The starting design was an antibody Fv modelled against the sulfur reduction protein DsrE from Paenibacillus, where it sat over a loop and the neighbouring helices. All structures and effects on binding described here were computed, and none was measured.

Target sequence: MKKIAIIVHASEAELGRALHSLLYAKELHEAGHEVKVFFDGAGTVWVKKFEDPASDFNPLYKAVKNLGLIAGVCEYCAHAFGVKDEVRASGLTTIGERDGHLSVAQFIADDYQIMTL

Starting design: VH: EVQLQQSGADLVKPGASVKLSCTASGFTITDALMHWVKQRPEQGLEWIGRIYAGKDDTKYDPKFQGKATITTDTSSNTAYLQLSSLTSEDTAVYYCASRLVDQEFGMHYWGQGTSVTVSS VL: DIQMTQSPASLSASVGETVTITCRASGNVFGMVAWYQQKQGKSPQLLVYSFLTLADGVPSRFSGSGSGTQYSLKINSLQPEDFGSYYCQHSVSDIKTFGGGTKLEIK

Structure prediction before any mutation:
Amino acid sequence: MKKIAIIVHASEAELGRALHSLLYAKELHEAGHEVKVFFDGAGTVWVKKFEDPASDFNPLYKAVKNLGLIAGVCEYCAHAFGVKDEVRASGLTTIGERDGHLSVAQFIADDYQIMTL
Amino acid sequence: EVQLQQSGADLVKPGASVKLSCTASGFTITDALMHWVKQRPEQGLEWIGRIYAGKDDTKYDPKFQGKATITTDTSSNTAYLQLSSLTSEDTAVYYCASRLVDQEFGMHYWGQGTSVTVSS
Amino acid sequence: DIQMTQSPASLSASVGETVTITCRASGNVFGMVAWYQQKQGKSPQLLVYSFLTLADGVPSRFSGSGSGTQYSLKINSLQPEDFGSYYCQHSVSDIKTFGGGTKLEIK
Repeated sequence: MKKIAIIVHASEAELGRALHSLLYAKELHEAGHEVKVFFDGAGTVWVKKFEDPASDFNPLYKAVKNLGLIAGVCEYCAHAFGVKDEVRASGLTTIGERDGHLSVAQFIADDYQIMTL
Repeated sequence: EVQLQQSGADLVKPGASVKLSCTASGFTITDALMHWVKQRPEQGLEWIGRIYAGKDDTKYDPKFQGKATITTDTSSNTAYLQLSSLTSEDTAVYYCASRLVDQEFGMHYWGQGTSVTVSS
Repeated sequence: DIQMTQSPASLSASVGETVTITCRASGNVFGMVAWYQQKQGKSPQLLVYSFLTLADGVPSRFSGSGSGTQYSLKINSLQPEDFGSYYCQHSVSDIKTFGGGTKLEIK
């Protein structure tokens, strides 16, 4: 069993990266690994996009979310990219422990392998 | 049982408008994406657009902007396709199709089609 | 928007043969491909979604495959009811473009 942190940085134009963060999270979870997904930087826009029920990717997103794999969203970045309200409506936890940002040093201290997508 | 029942065939004159209907049973259209698809005689399928009635959110193929208008009436569980300024190029069978929001992508249910003939 | 180029446009085959229909996207569609079957005079029916998943009730002689920009539908051991037209469609963007279609005829 490994511990995996998937940090989503994919911009709005990078659907493939955003999609693969969900696919990898689900696959790694099904393989018996501990997986935590975080939306950070430009990647925070994908909370808004994936929460839309009209999105063809909403079912995959909901599967990952309902498994409890989405562990946080960068608080500062959600505000900076104009998705603060959508993040709040999603019920996902905001993370701001390091000046409003996600702290990557804590993952290293906790023996996580880090993927950035 | 999911069904999409479309309105009957229409014979119309050039320059007129027509409004086609698609009534759903077995699900509520506010829980679905309702698509419209055109098929000219002996031709392939062309996606016109779709509506998500739950948010009144409509998307169109650019080639149908100004030609097609997709609406719904949630009280009658019906989606509509209005075609304006008809020409002979609009002579086709028009299908409605749907995906429930909980389903994987793809058009899982199809209506029987409505034939529209534009003739002088 | 992404265009879907389907080949061949028509195909003749005998009952019992295996055929493959190909769809090429003008950009990466990430497996967001569906295949539809349309029998003469009937509405289209969903056959495959997510490029490899069979819709309910579809026989196992149908299979989908592909990656990136190139996707295929394979029909093993053709049956008389398999003759008709086949369409691919991408679903990666707001515009749900169909391929041009493949007419599968009995030889």

Residues are numbered sequentially along each chain, and binder positions are marked VH or VL. The interface centred on target D56, which formed salt bridges with VH R99 and VL K96, hydrogen-bonded to VL S91 and lay against VH F105. VH L33, Y52 and V101 together covered target P53 and A54. Target D52 paired with VH K55 but also lay near the like-charged VH D57. VL F30 rested on target L15 and G16, and VL M32 on target D56 and F57. Each round began from the best design so far, called the working design.

## Round 1: VH D57S/VL S91N

These changes removed the VH carboxylate near target D52 and replaced the VL serine bonded to target D56. Predicted affinity turned out lower, and the variant could not be placed reliably on the target. The longer asparagine may have fitted poorly beside D56, outweighing any relief of repulsion, but neither change was tested alone.

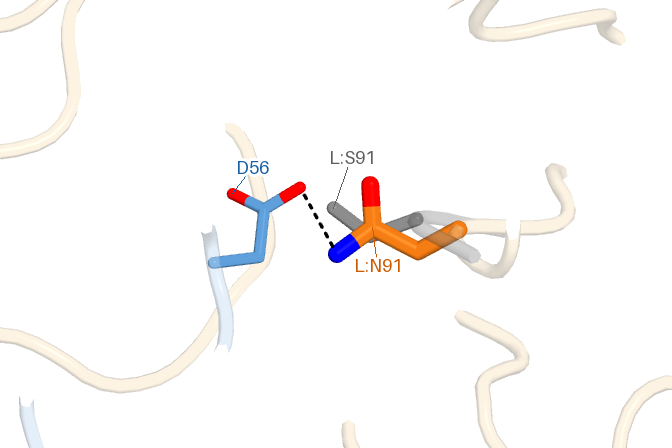
VL S91N is shown beside target D56, with the old side chain in gray, the new one in orange and the target residue in blue. Each close-up shows one of several predicted models, with close polar atoms joined by dashes; some don't hold up in repeat predictions, and the text doesn't count them.

## Round 2: VH L33M/D57V

Methionine replaced the leucine resting on target A54, and valine replaced the aspartate near target D52. Here the changes lowered predicted binding and gave no dependable model of the complex. Removing the VH D57 charge had again brought no net gain, although the accompanying change could have masked a benefit.

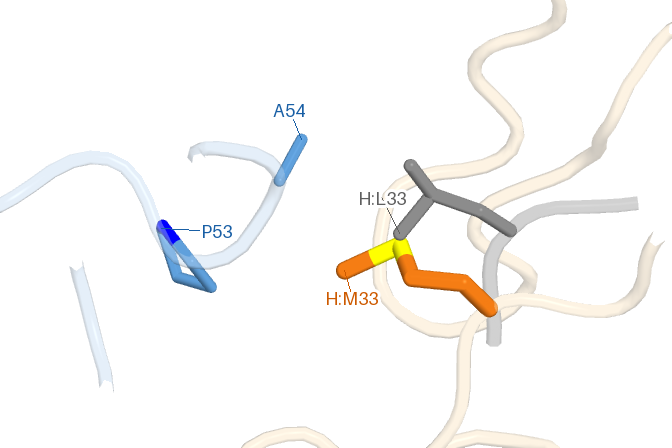
VH L33M is shown with target P53 and A54.

## Round 3: VH Y52P/F105L

VH Y52 had covered target P53 and A54, and VH F105 had lain against target D56. Replacing both aromatic residues weakened modelled binding and left the binder's placement uncertain. Lost ring surface or a proline-induced distortion of CDR-H2 could have been responsible.

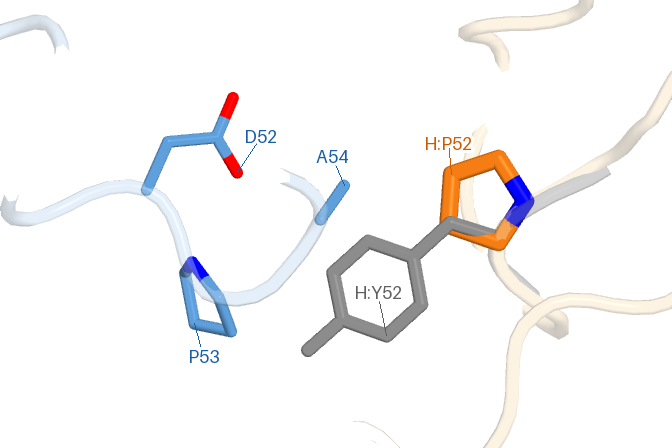
VH Y52P is overlaid on the working design's pose, with target D52, P53 and A54.

## Round 4: VH Y52L

The tyrosine over target P53 and A54 was changed alone to leucine. For this variant, predicted affinity declined, and no reliable contacts could be assigned. Aromatic rings often stack well on proline, so the position may have needed a flat face that leucine could not supply.

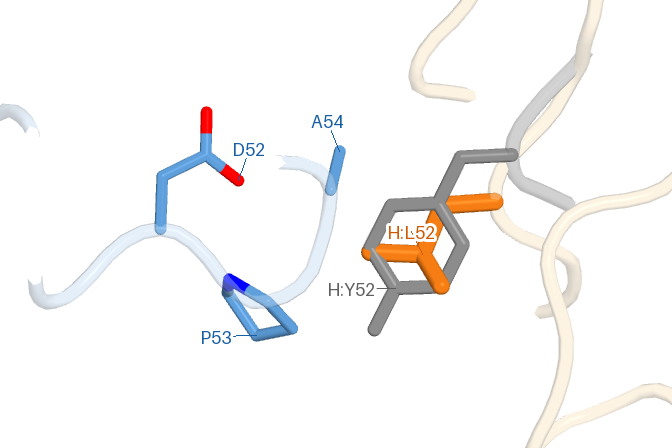
VH Y52L is shown with target D52, P53 and A54.

## Round 5: VH D102F

Phenylalanine replaced a CDR-H3 aspartate that had no consistent contact with the target. Computed affinity following this change was lower, and the complex was poorly defined. The contacts offered no explanation for the loss.

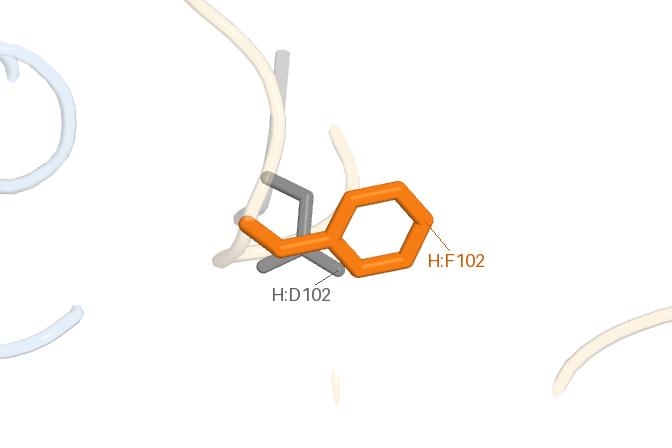
VH D102F is shown with no target residue near enough to be drawn.

## Round 6: VH R50K

An arginine that only grazed target A54 became lysine. Here the change reduced predicted binding, and no convincing arrangement on the target emerged. Because the charge was preserved, the shape or hydrogen bonding of arginine may have mattered, perhaps in supporting nearby binder residues.

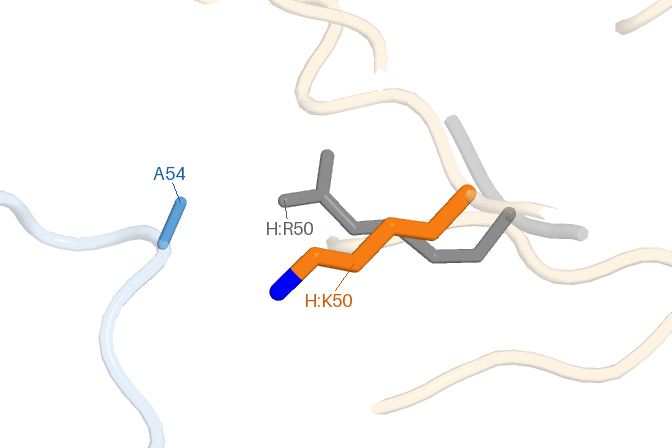
VH R50K is shown with target A54.

## Round 7: VH L33Q/Y52F

The leucine on target A54 became a polar glutamine, while the tyrosine over target P53 and A54 lost its hydroxyl. This pair weakened predicted binding and yielded no trustworthy pose. An amide may have been ill suited to the small nonpolar patch, but the missing hydroxyl could also have contributed. The starting sequence remained the working design.

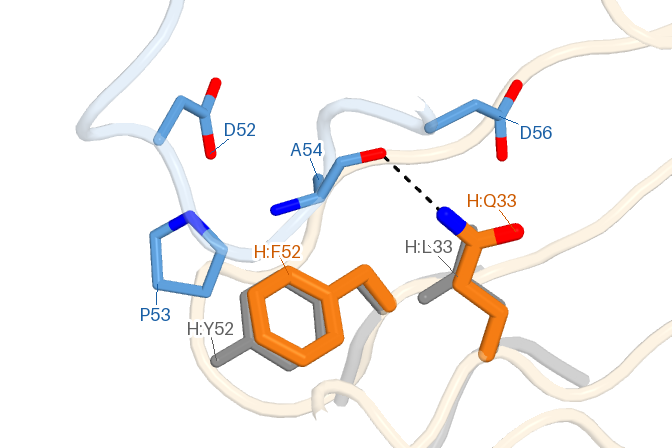
VH L33Q/Y52F is shown with target D52, P53, A54 and D56.

## Round 8: VH D102F/VL M32F

Phenylalanine replaced both VH D102, which lacked a stable target contact, and VL M32, which had touched target D56 and F57. For this variant, predicted affinity improved, and it became the working design.

VL F32 lay against target L19 and F57, whereas VH F102 only brushed target P59. Since VH D102F alone had been unfavourable in round 5, the gain pointed to VL M32F, acting alone or in concert with it. The rigid ring probably suited the hydrophobic surface formed by the two helical residues better than a flexible methionine did.

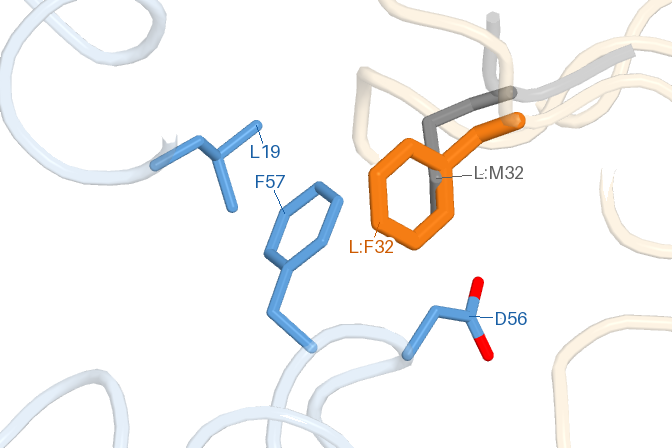
VL M32F is shown with target L19, D56 and F57.

## Round 9: VL L52G

Glycine replaced a CDR-L2 leucine with no persistent target contact. Predicted affinity turned out essentially unchanged, and the change was not kept. The glycine likewise made no steady contact, although VL V92 now touched target F57. The side chain at VL position 52 appeared to contribute little to the interface.

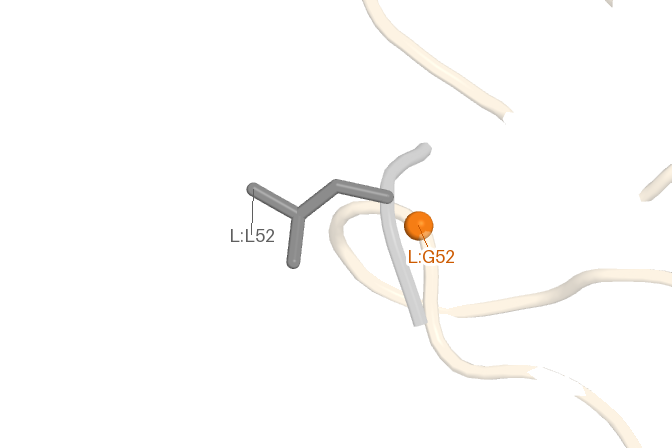
VL L52G is shown with no target residue within drawing distance.

## Round 10: VH V101T

The valine against target P53 became threonine, exchanging a methyl group for a hydroxyl. Here the change raised predicted binding and was carried forward. VH T101 kept the contact with P53, while VL S91 lost its hydrogen bond to target D56. These contacts did not explain the gain, though threonine may have preserved the branched shape while better suiting a partly solvated site.

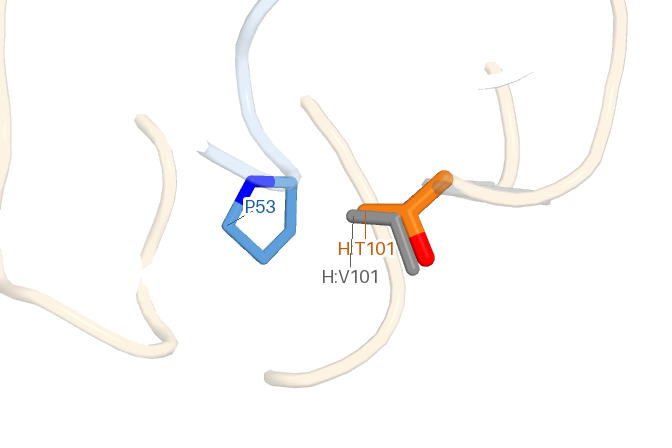
VH V101T is shown with target P53.

## Round 11: VH K55N/VL F32A

VH K55 had formed a salt bridge with target D52, and VL F32 had spanned target L19 and F57. Neutralising the first and truncating the second greatly weakened modelled binding, leaving no well-defined complex. Asparagine could not form the ion pair and alanine was probably too short to replace the ring, but their shares of the loss could not be separated.

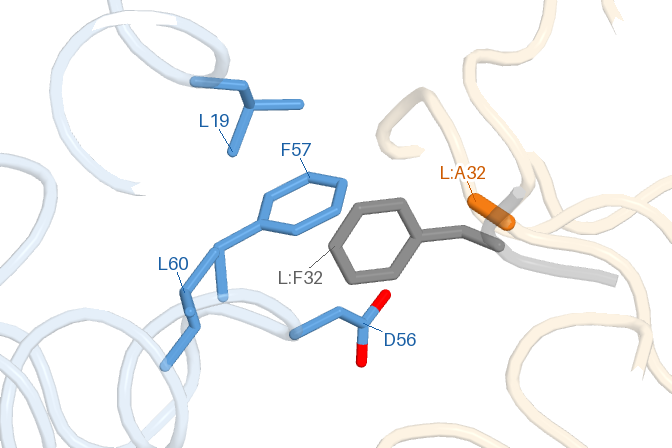
VL F32A is shown with target L19, D56, F57 and L60.

## Round 12: VH Y52L/F105P

Leucine replaced the tyrosine on target P53 and A54, and proline replaced the phenylalanine on target D56. For this variant, computed affinity declined. Both new residues retained their predecessors' partners, but VL S91 no longer rested against D56. The smaller side chains probably covered the same loop less completely.

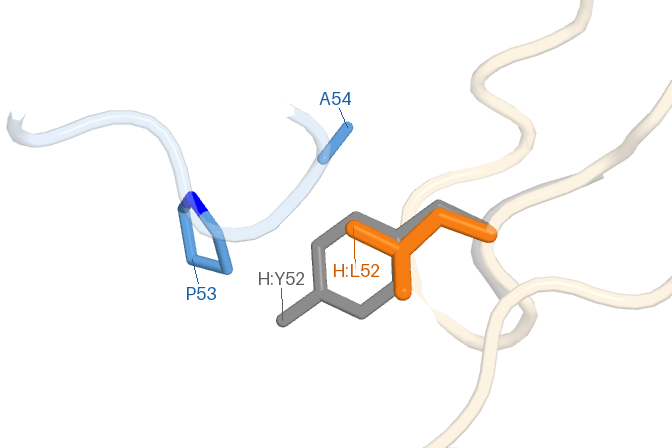
VH Y52L is shown with target P53 and A54.

## Round 13: VH Y52K

The same tyrosine over target P53 and A54 was changed to lysine. Predicted affinity turned out far lower, and the binder could not be positioned with confidence. As with leucine, loss of the flat ring was a likely cause, perhaps compounded by a charge placed against nonpolar side chains.

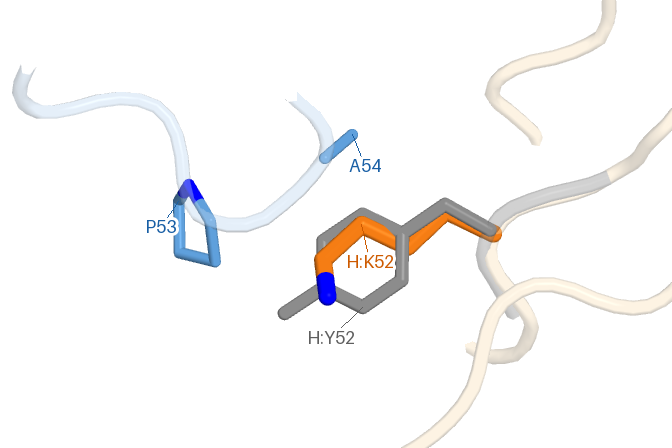
VH Y52K is overlaid on the working design's pose, with target P53 and A54.

## Round 14: VH R99P

Proline replaced the arginine that formed a salt bridge with target D56. Here the change sharply lowered predicted binding, and no reliable complex was obtained. It removed a charge partner from the centre of the interface and may also have distorted the base of CDR-H3.

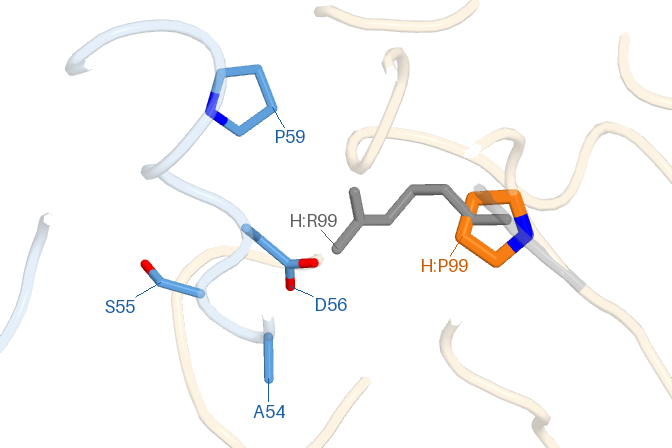
VH R99P is overlaid on the working design's pose, with target A54, S55, D56 and P59.

## Round 15: VH R99D/VL V92Y

The arginine paired with target D56 became aspartate, and VL V92, which touched target F57 in the working design, became tyrosine. Together the changes greatly weakened predicted binding and left the pose unresolved. Loss of the salt bridge would fit both this result and round 14, with charge repulsion added here, although crowding by the tyrosine could not be excluded.

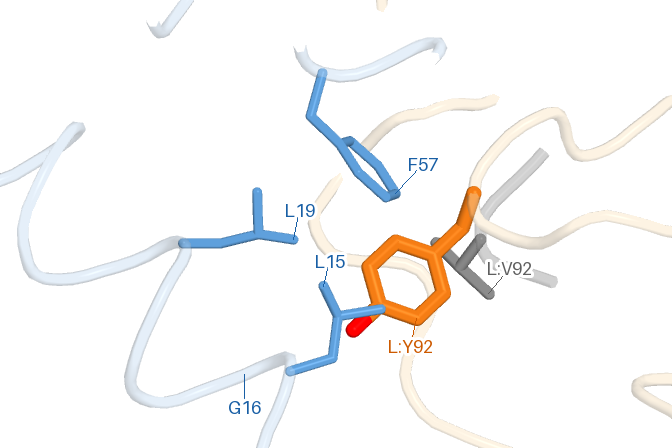
VL V92Y is overlaid on the working design's pose, with target L15, G16, L19 and F57.

## Round 16: VH L33F

The leucine resting on target A54 was enlarged to phenylalanine. For this variant, modelled affinity declined steeply, and its contacts could not be established. The space beside the target loop may have been too tight for a rigid ring.

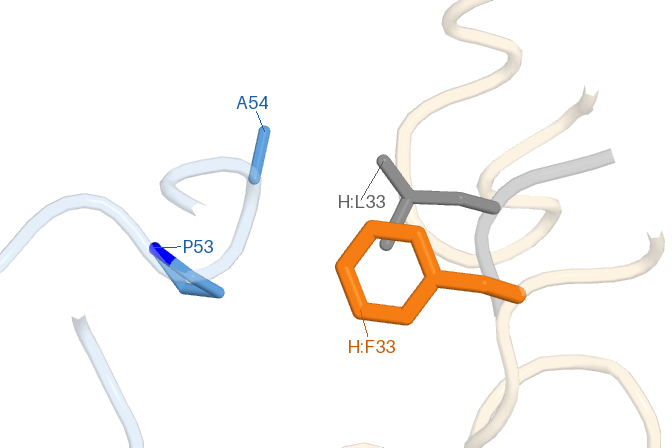
VH L33F is shown with target P53 and A54.

## Round 17: VH E104Y

Tyrosine replaced a CDR-H3 glutamate that had made only marginal contact with target P59. Predicted affinity following this change was far higher, and the variant became the working design.

VH Y104 lay against target P59 and L60. Elsewhere, VH R99 added close packing to its salt bridge with target D56, and VL F51 reached target L23. The ring probably matched the nonpolar proline and leucine much better than a carboxylate had, and it may have helped the neighbouring binder loops settle onto the target.

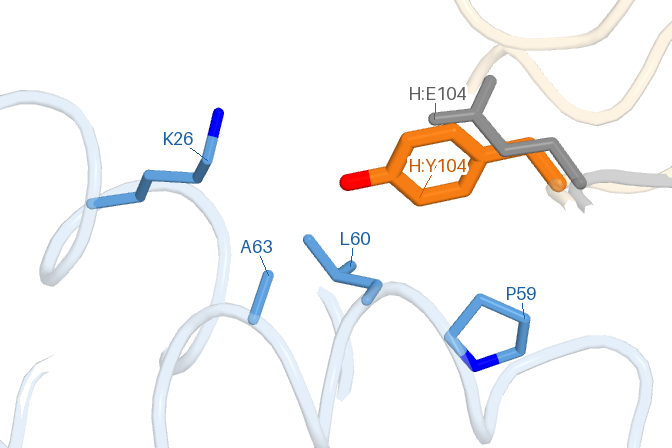
VH E104Y is shown with target K26, P59, L60 and A63.

## Final design

The best design combined VH V101T/D102F/E104Y with VL M32F. It was predicted to bind far better than the starting design, and its interface was modelled with moderate confidence.

Final sequence: VH: EVQLQQSGADLVKPGASVKLSCTASGFTITDALMHWVKQRPEQGLEWIGRIYAGKDDTKYDPKFQGKATITTDTSSNTAYLQLSSLTSEDTAVYYCASRLTFQYFGMHYWGQGTSVTVSS VL: DIQMTQSPASLSASVGETVTITCRASGNVFGFVAWYQQKQGKSPQLLVYSFLTLADGVPSRFSGSGSGTQYSLKINSLQPEDFGSYYCQHSVSDIKTFGGGTKLEIK

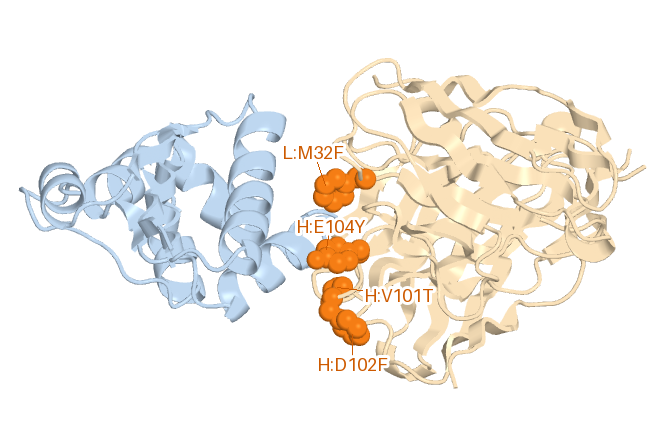
The whole final complex is shown with the target in pale blue, the binder in pale orange and the side chains that differ from the start as orange spheres.

## What the predictions favoured

The predictions favoured a binder that met the target's acidic loop with positive charges and its nonpolar helical surfaces with aromatic rings. VH R99 and VL K96 paired with target D56, flanked by VH F105 and the small VL S91, while VH K55 paired with target D52. Of these binder residues, only VH R99 was tested alone. Target P53 and A54 were best served by tyrosine at VH 52, a moderately sized leucine at VH 33 and a compact threonine at VH 101.

On the helices, the preferred side chains were tyrosine at VH 104, against target P59 and L60, and phenylalanine at VL 32, against target L19 and F57. VL F30 extended this aromatic surface over target G16, L19 and H20, as did VL F51 over target L23.

The predictions argued against replacing VH R99 with proline or an acid, exchanging VH Y52 for a non-aromatic residue, enlarging VH L33 to a ring, or substituting lysine for VH R50. VH F102 was retained without any evidence of a benefit of its own. Added rings were favoured where the target offered a nonpolar surface within reach and, apparently, room to receive them.